Student: The target is a bacterial GIY-YIG nuclease family protein, with the sequence MRTCYVYILSSQTRTLYVGVTSDLSRRMAEHRAKIGSRFAAKYNVTRLVHVESFDSISEAIIREKQIKGWRRSKKLALIRMHNPRWRDLADEP

The starting nanobody, numbered sequentially along its chain, is QVQLQESGGGLVQAGGSLRLSCAASGTIFSSNGVGWYRQAPGKERELVAGIDKYGDTFYADSVKGRFTISRDNAKNTVYLQMNSLKPEDTAVYYCAVLAPVRGRPGIVRPYWGQGTQVTVSS

Backbone model:
Amino acid sequence: MRTCYVYILSSQTRTLYVGVTSDLSRRMAEHRAKIGSRFAAKYNVTRLVHVESFDSISEAIIREKQIKGWRRSKKLALIRMHNPRWRDLADEP
Amino acid sequence: QVQLQESGGGLVQAGGSLRLSCAASGTIFSSNGVGWYRQAPGKERELVAGIDKYGDTFYADSVKGRFTISRDNAKNTVYLQMNSLKPEDTAVYYCAVLAPVRGRPGIVRPYWGQGTQVTVSS
Repeated sequence: MRTCYVYILSSQTRTLYVGVTSDLSRRMAEHRAKIGSRFAAKYNVTRLVHVESFDSISEAIIREKQIKGWRRSKKLALIRMHNPRWRDLADEP
Repeated sequence: QVQLQESGGGLVQAGGSLRLSCAASGTIFSSNGVGWYRQAPGKERELVAGIDKYGDTFYADSVKGRFTISRDNAKNTVYLQMNSLKPEDTAVYYCAVLAPVRGRPGIVRPYWGQGTQVTVSS
């Protein structure tokens, strides 16, 4: 059993990125380190606004594809459900 | 253990109403985000209505003005009042709670009910 995470990153203008990882801390550090890269600089998508955990990579991949396919308004609604203040969840203890 | 049980689905004519209920054990709805989702055959599961941990509600555009989510904290139950139903509302409806993972603030785990069928005939 391996814990996997589906997450959503947001820029200051609320450009959203949906990803999946088995190592959340490493993945967040990778995204922050890319702030100077062409990809990170273009969108500055580094604020962690949503994280779901799963006990199965299969479930996480299904959920990630599901969320990726949603219109922006549904992604925003999902984030608002538990993080309406758009706090950076990577900064929480 | 979190367990969710939906009820209230059924067959209804277009223009009619249904009220779905979702009762929970093993978690407290008043402290968590709760949502109603639906999945029609061949379509992706979509968020239809939600109530956040602060009590604010949101709705998909397709149901705004027709559906109302509410919460009864004393019964640990969330409701979806569905009015002016249309055939395109036909789906399996699921409730879900986003419950915090112990020891990991900011991380949630979705827990789902088994679903209740809503069928709207023309």

Tutor: The structures and changes in binding discussed here are all computed, and none has been confirmed by measurement.

Student: The first trial is I107L, in the binder's CDR3. Does it raise, lower or preserve binding?

Tutor: It lowers predicted binding sharply. I107 rests against the target's strand residues Y5 and V51, whereas the leucine variant has no reliable docked structure. Both side chains are hydrophobic and equal in size, so shape probably matters: isoleucine branches closer to the backbone. We keep the starting sequence as the working design.

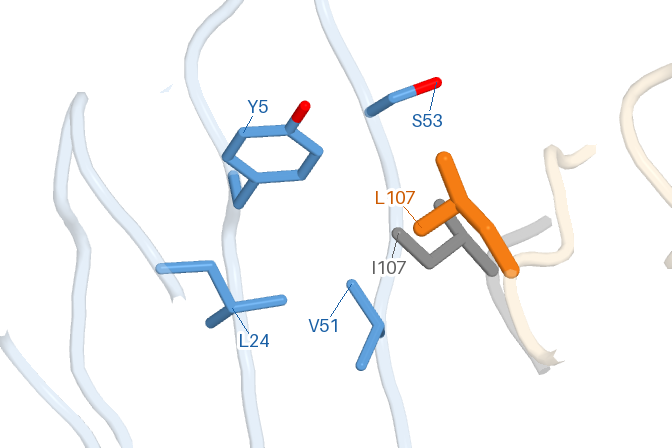
I107L near target Y5, L24, V51 and S53, with the old side chain gray, the new one orange and target residues blue. Each close-up shows one of several predicted models, with close polar atoms joined by dashes; the text counts only contacts that most of the models share.

Student: Does P110L, further along CDR3, leave binding intact?

Tutor: Yes, and it improves the prediction. Proline lies against target E52 and F54, while leucine only grazes R63. Binder L47 also loses contact with target M81, and binder V108 with target E52. These contacts don't explain the gain, though removing proline's backbone constraint might help the loop settle. P110L joins the working design.

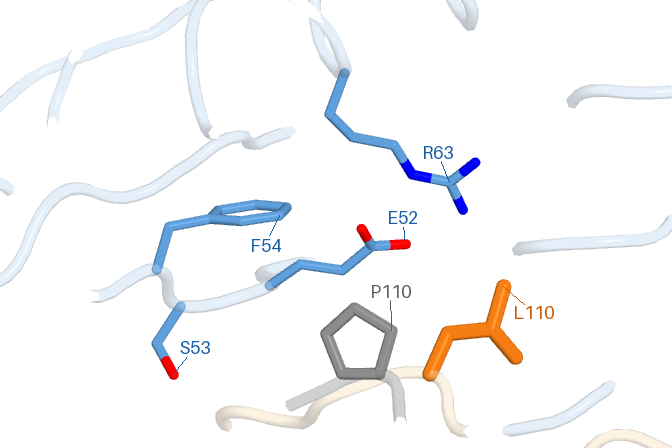
P110L beside target E52, S53, F54 and R63.

Student: Would D52N, in CDR2, disrupt binding?

Tutor: Yes, it is predicted to weaken it. The aspartate touches target M81 and P84. Asparagine keeps M81 and hydrogen-bonds to the target's R80 backbone, but loses P84. Binder K53 also loses its backbone hydrogen bond to M81, and binder E44 its salt bridge to target K74. Similar size without the charge seems insufficient, so D52 stays.

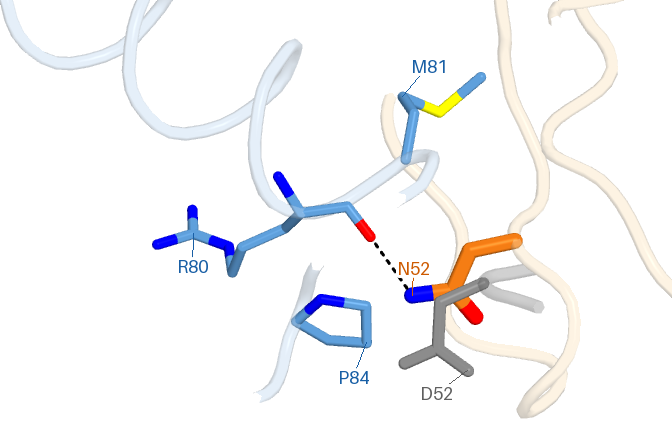
D52N beside target R80, M81 and P84.

Student: Does R109T, in CDR3, do anything to binding at all?

Tutor: Yes, it greatly weakens predicted binding. The arginine hydrogen-bonds to target S53 and forms a salt bridge with target D55. With threonine, which is short and uncharged, no convincing complex emerges. That suggests the charge pair matters, and we keep R109.

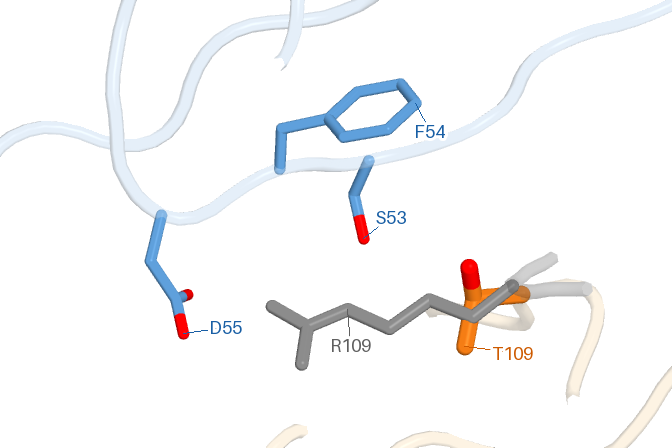
R109T overlaid on the earlier design's pose, near target S53, F54 and D55.

Student: Can I order D52S without worrying about losing binding?

Tutor: No, expect a large drop. Serine still touches target M81 but no longer P84. Binder Y37 loses M81, and the salt bridge from binder E44 to target K74 goes again. Giving up both size and charge may cost more than giving up charge alone, so the aspartate remains.

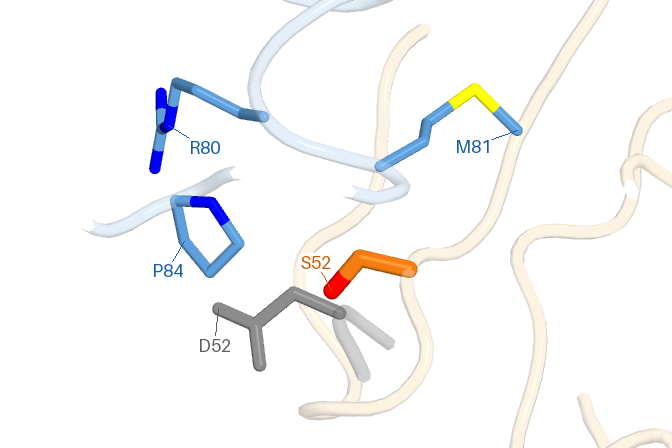
D52S with target R80, M81 and P84.

Student: Does R109P bring about stronger binding than the working design has?

Tutor: No, predicted binding is far weaker, with no trustworthy placement on the target. Proline can't reproduce arginine's side-chain bonds to target S53 and D55. It may also distort the backbone beside binder V108, which pairs with the target's strand at V51 and S53. We leave it out.

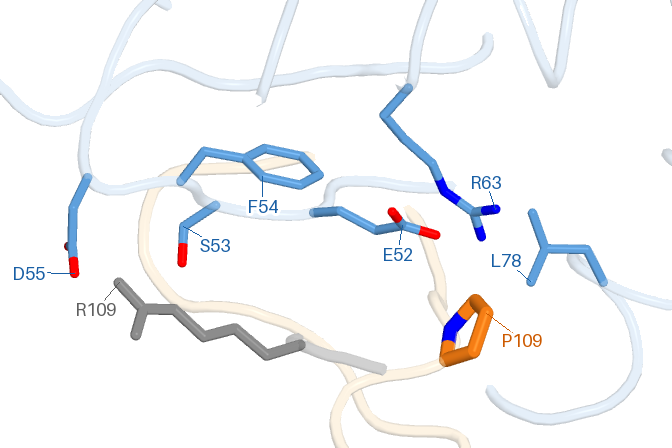
R109P overlaid on the earlier design's pose, with target residues including S53, F54 and D55.

Student: Consider D52Y. Does binding rise, fall or hold?

Tutor: It falls steeply in the prediction, and the binder's position becomes uncertain. Where aspartate fits against target M81 and P84, a bulky neutral ring may have no room. Every replacement so far also removes the negative charge, and we again keep D52.

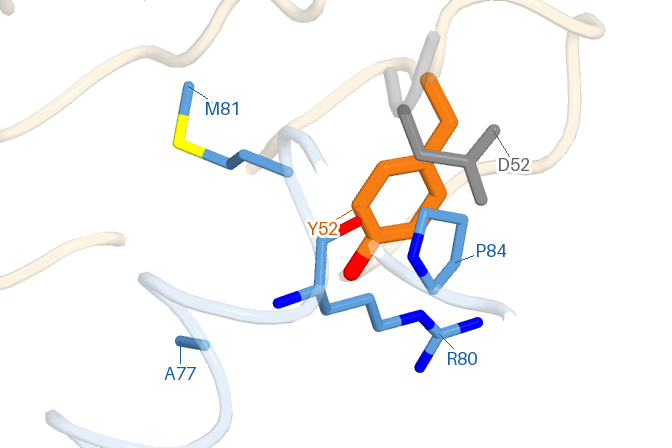
D52Y overlaid on the earlier design's pose, near target A77, R80, M81 and P84.

Student: Does Y54E, also in CDR2, leave binding intact?

Tutor: No, it severely impairs predicted binding. The tyrosine lies against P84 and R85 in a target loop, and the glutamate variant doesn't dock convincingly. An acid near arginine sounds attractive, but this patch seems to prefer a broad ring to lean on. Y54 stays.

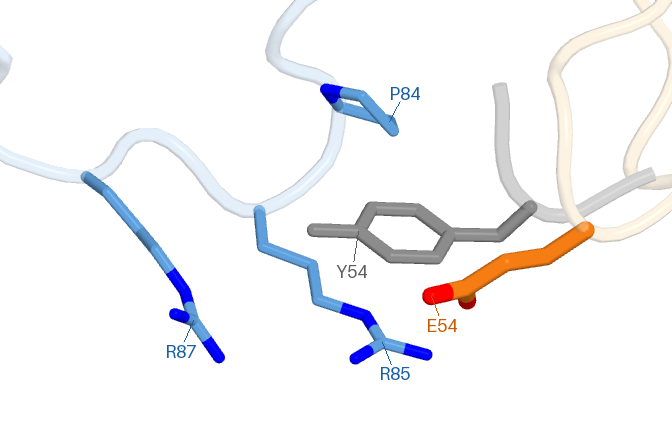
Y54E overlaid on the earlier design's pose, near target P84, R85 and R87.

Student: Would G33D, in CDR1, disrupt binding?

Tutor: Yes, the predicted loss is large. Glycine just brushes target M81, and with aspartate there is no dependable bound model. Glycine has only a hydrogen for a side chain, so the change may crowd the methionine or bury a charge beside it. We retain G33.

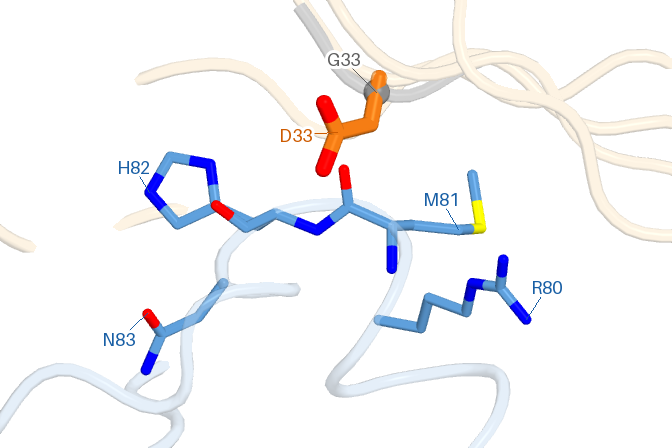
G33D overlaid on the earlier design's pose, near target R80, M81, H82 and N83.

Student: Does A99I, in CDR3, have any effect on binding?

Tutor: Yes, it strengthens predicted binding. Neither alanine nor isoleucine touches the target consistently, but binder L47 regains contact with target M81. The benefit is presumably indirect, perhaps because a larger hydrophobic side chain supports the loop. The working design now carries P110L and A99I.

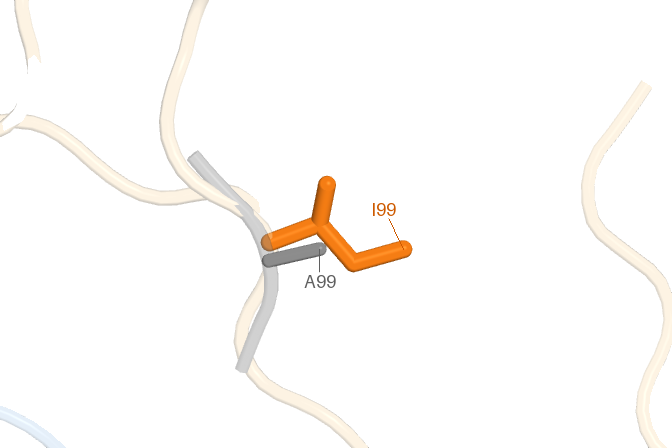
A99I, with no target residue close enough to be drawn.

Student: Can I order F58M, in CDR2, without risking binding?

Tutor: Yes, predicted binding holds about steady. Phenylalanine sits against R80 and M81 on a target helix. Methionine keeps both and reaches A77, and binder T57's backbone gains a hydrogen bond to R80. However, binder Y37 and L47 lose M81. It looks like an even trade, so F58 stays.

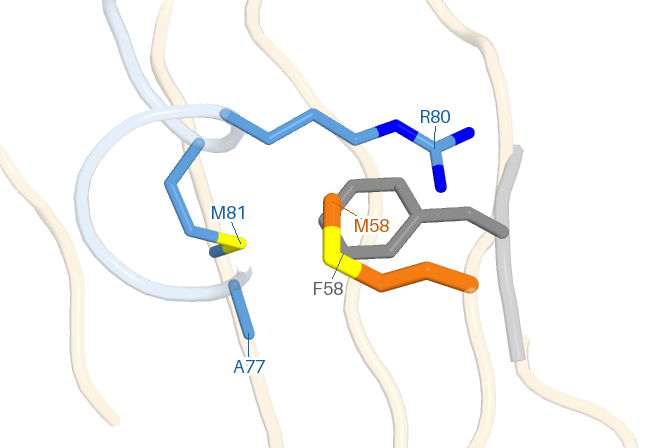
F58M against target A77, R80 and M81.

Student: Does L98W, in CDR3, give stronger binding than the working design?

Tutor: No, binding is predicted to weaken. Leucine contacts target M81, and tryptophan adds target L78. But binder Y37 loses M81, binder I107 loses target S53, and binder R109 no longer hydrogen-bonds to that serine. The large ring seems to gain its contact by unsettling others, so we keep leucine.

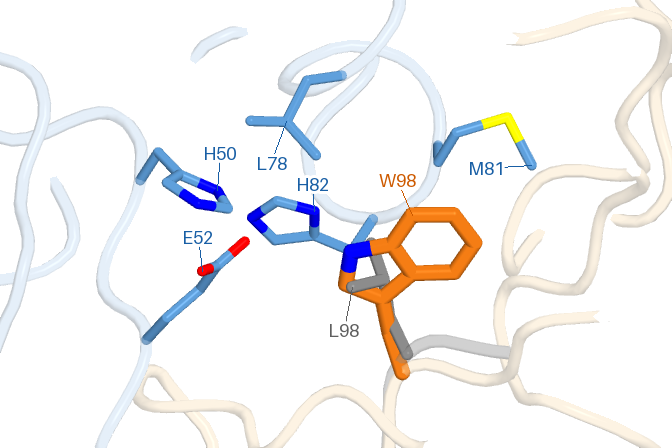
L98W among target H50, E52, L78, M81 and H82.

Student: Consider G33N. Does it raise, lower or preserve binding?

Tutor: It lowers predicted binding drastically. Glycine's light touch on target M81 again gives way to a complex that can't be modelled reliably. Asparagine is neutral, so charge alone can't explain the aspartate result. Lack of space, or a backbone shape that needs glycine, would fit both. Glycine remains.

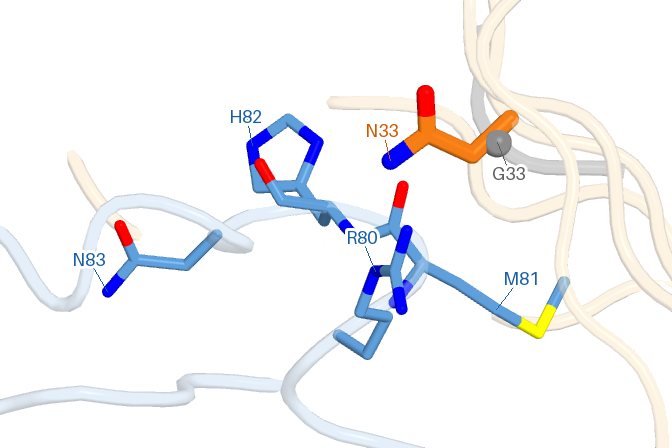
G33N overlaid on the earlier design's pose, near target R80, M81, H82 and N83.

Student: Does binding survive R109N intact?

Tutor: No, it is heavily impaired in the prediction. Asparagine hydrogen-bonds to target S53, as arginine does, but the salt bridge to target D55 is gone. The hydrogen bond apparently can't make up for a long, positively charged side chain, so R109 stays.

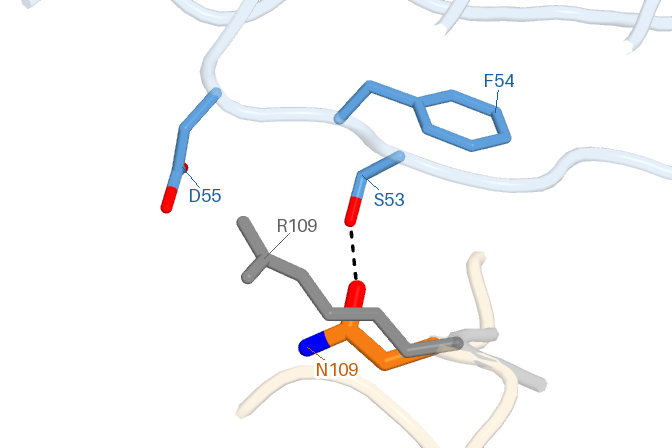
R109N beside target S53, F54 and D55.

Student: Would G106E, in CDR3, disrupt binding?

Tutor: No, predicted binding looks essentially undisturbed. Glycine skims target V51, H82 and L89, while glutamate rests against target L89 and E92. There seems to be room for a side chain, though the nearby acid may offset any benefit from packing. The working design keeps G106.

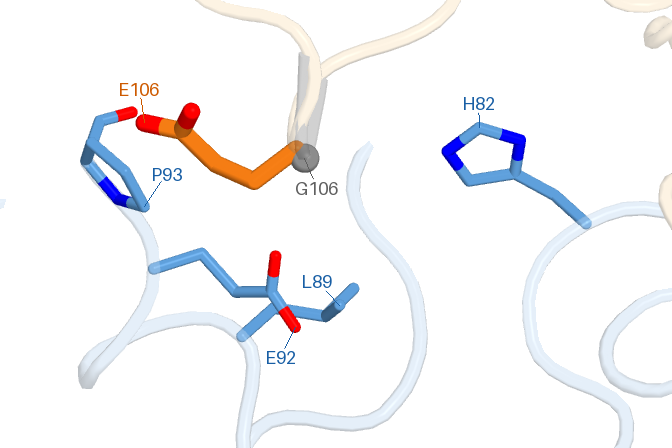
G106E near target H82, L89, E92 and P93.

Student: Does going back with L110P do anything to binding?

Tutor: Yes, it weakens predicted binding. Leucine only skirts target E52 and R63, while proline sits more firmly against E52. The residue with closer contact again fares worse, this time with I99 present. The preference may lie in the loop's shape, and we keep L110.

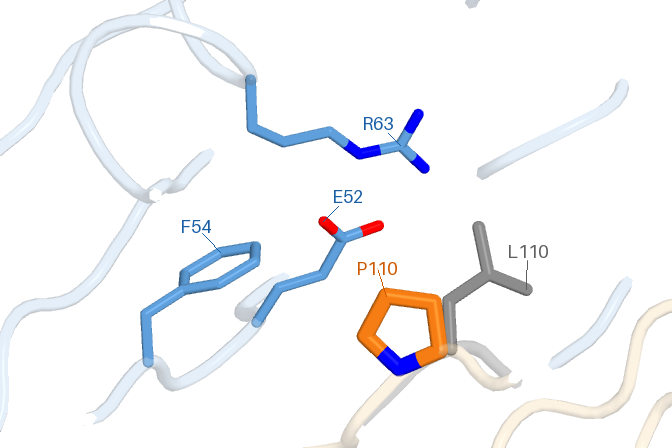
L110P near target E52, F54 and R63.

Student: Can I order G33F and count on keeping binding?

Tutor: No, binding is expected to drop a long way. Phenylalanine might seem a good partner for target M81, which glycine hardly reaches, but no credible complex results. Acidic, neutral polar and aromatic replacements all fare alike, which points to a need for glycine's size or flexibility. G33 stays.

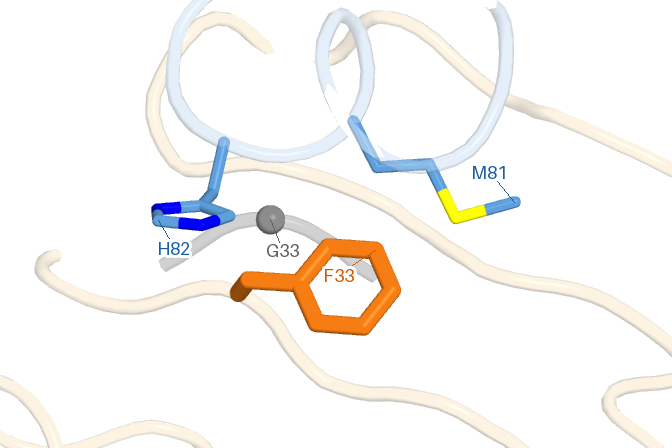
G33F overlaid on the earlier design's pose, beside target M81 and H82.

Student: Does R109S bring stronger binding than the working design?

Tutor: No, predicted binding weakens, though less than with asparagine. Serine likewise keeps the hydrogen bond to target S53 and gives up the salt bridge to target D55. The contacts don't explain the milder loss, but every replacement tried lacks the positive charge and does worse. We keep arginine.

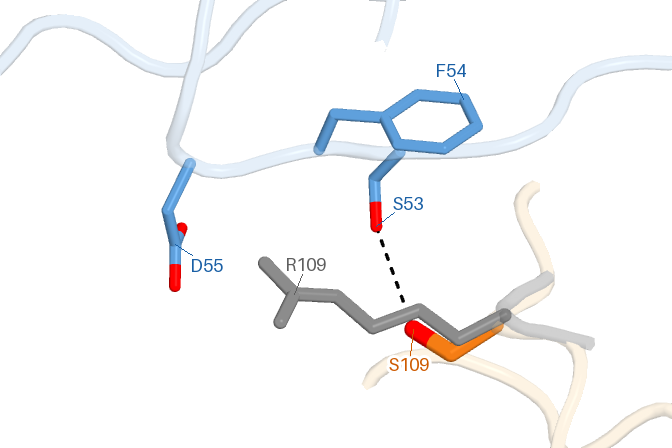
R109S beside target S53, F54 and D55.

Student: Consider Y54D. Does binding go up, go down or stay put?

Tutor: It goes down in the prediction. Tyrosine covers target P84 and R85, whereas aspartate scarcely reaches P84. Binder D52 loses the salt bridge it makes with target R80 in the working design. The framework contacts rearrange too: binder Y37 trades target M81 for W70, and binder E46 replaces E44 opposite target K74. As with glutamate, losing the ring seems costly, so Y54 stays.

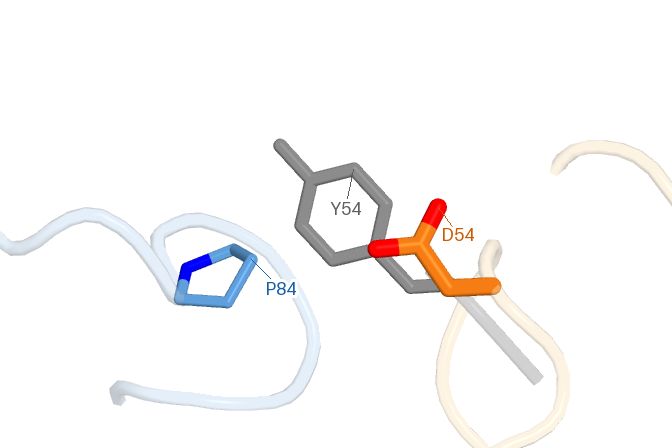
Y54D near target P84, with the old binder laid onto the new pose.

Student: Which design comes out best overall?

Tutor: The one carrying P110L and A99I. It is predicted to bind far better than the start, with a confidently modelled interface. Its sequence is QVQLQESGGGLVQAGGSLRLSCAASGTIFSSNGVGWYRQAPGKERELVAGIDKYGDTFYADSVKGRFTISRDNAKNTVYLQMNSLKPEDTAVYYCAVLIPVRGRPGIVRLYWGQGTQVTVSS

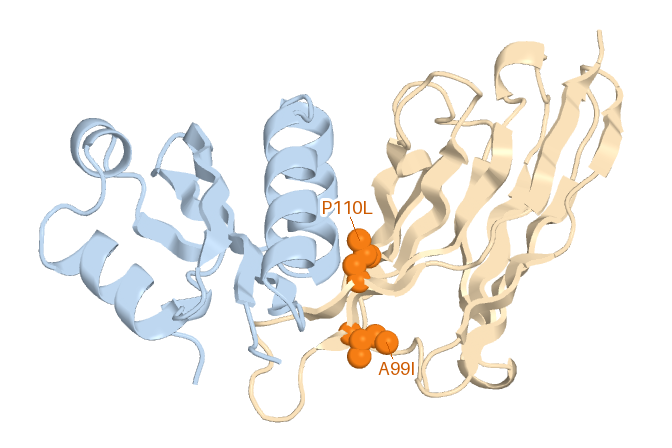
The final complex, with the target pale blue, the binder pale orange and the changed side chains at 99 and 110 as orange spheres.

Student: So what does this target want from a binder?

Tutor: The predictions favor a binder that holds both the target's strand and its helix around M81. Along the strand, binder V108 pairs its backbone with target V51 and S53. Beside it, the binder needs isoleucine's branched shape at 107, against target Y5, L24, V51 and S53, and arginine at 109 to reach target D55.

Binder Y37, L47, F58 and L98 surround target M81 with hydrophobic side chains. In CDR2, the predictions favor aspartate at 52, facing target R80, and tyrosine at 54, over target P84 and R85. Binder E44 adds a salt bridge to target K74, though no trial changes it. Isoleucine at binder position 99 and leucine at 110 help with little direct contact, while methionine at 58 and glutamate at 106 are tolerated.

The changes to avoid in the binder are replacing G33, removing the charge at 52 or 109, and putting an acid at 54, tryptophan at 98, leucine at 107 or proline at 110.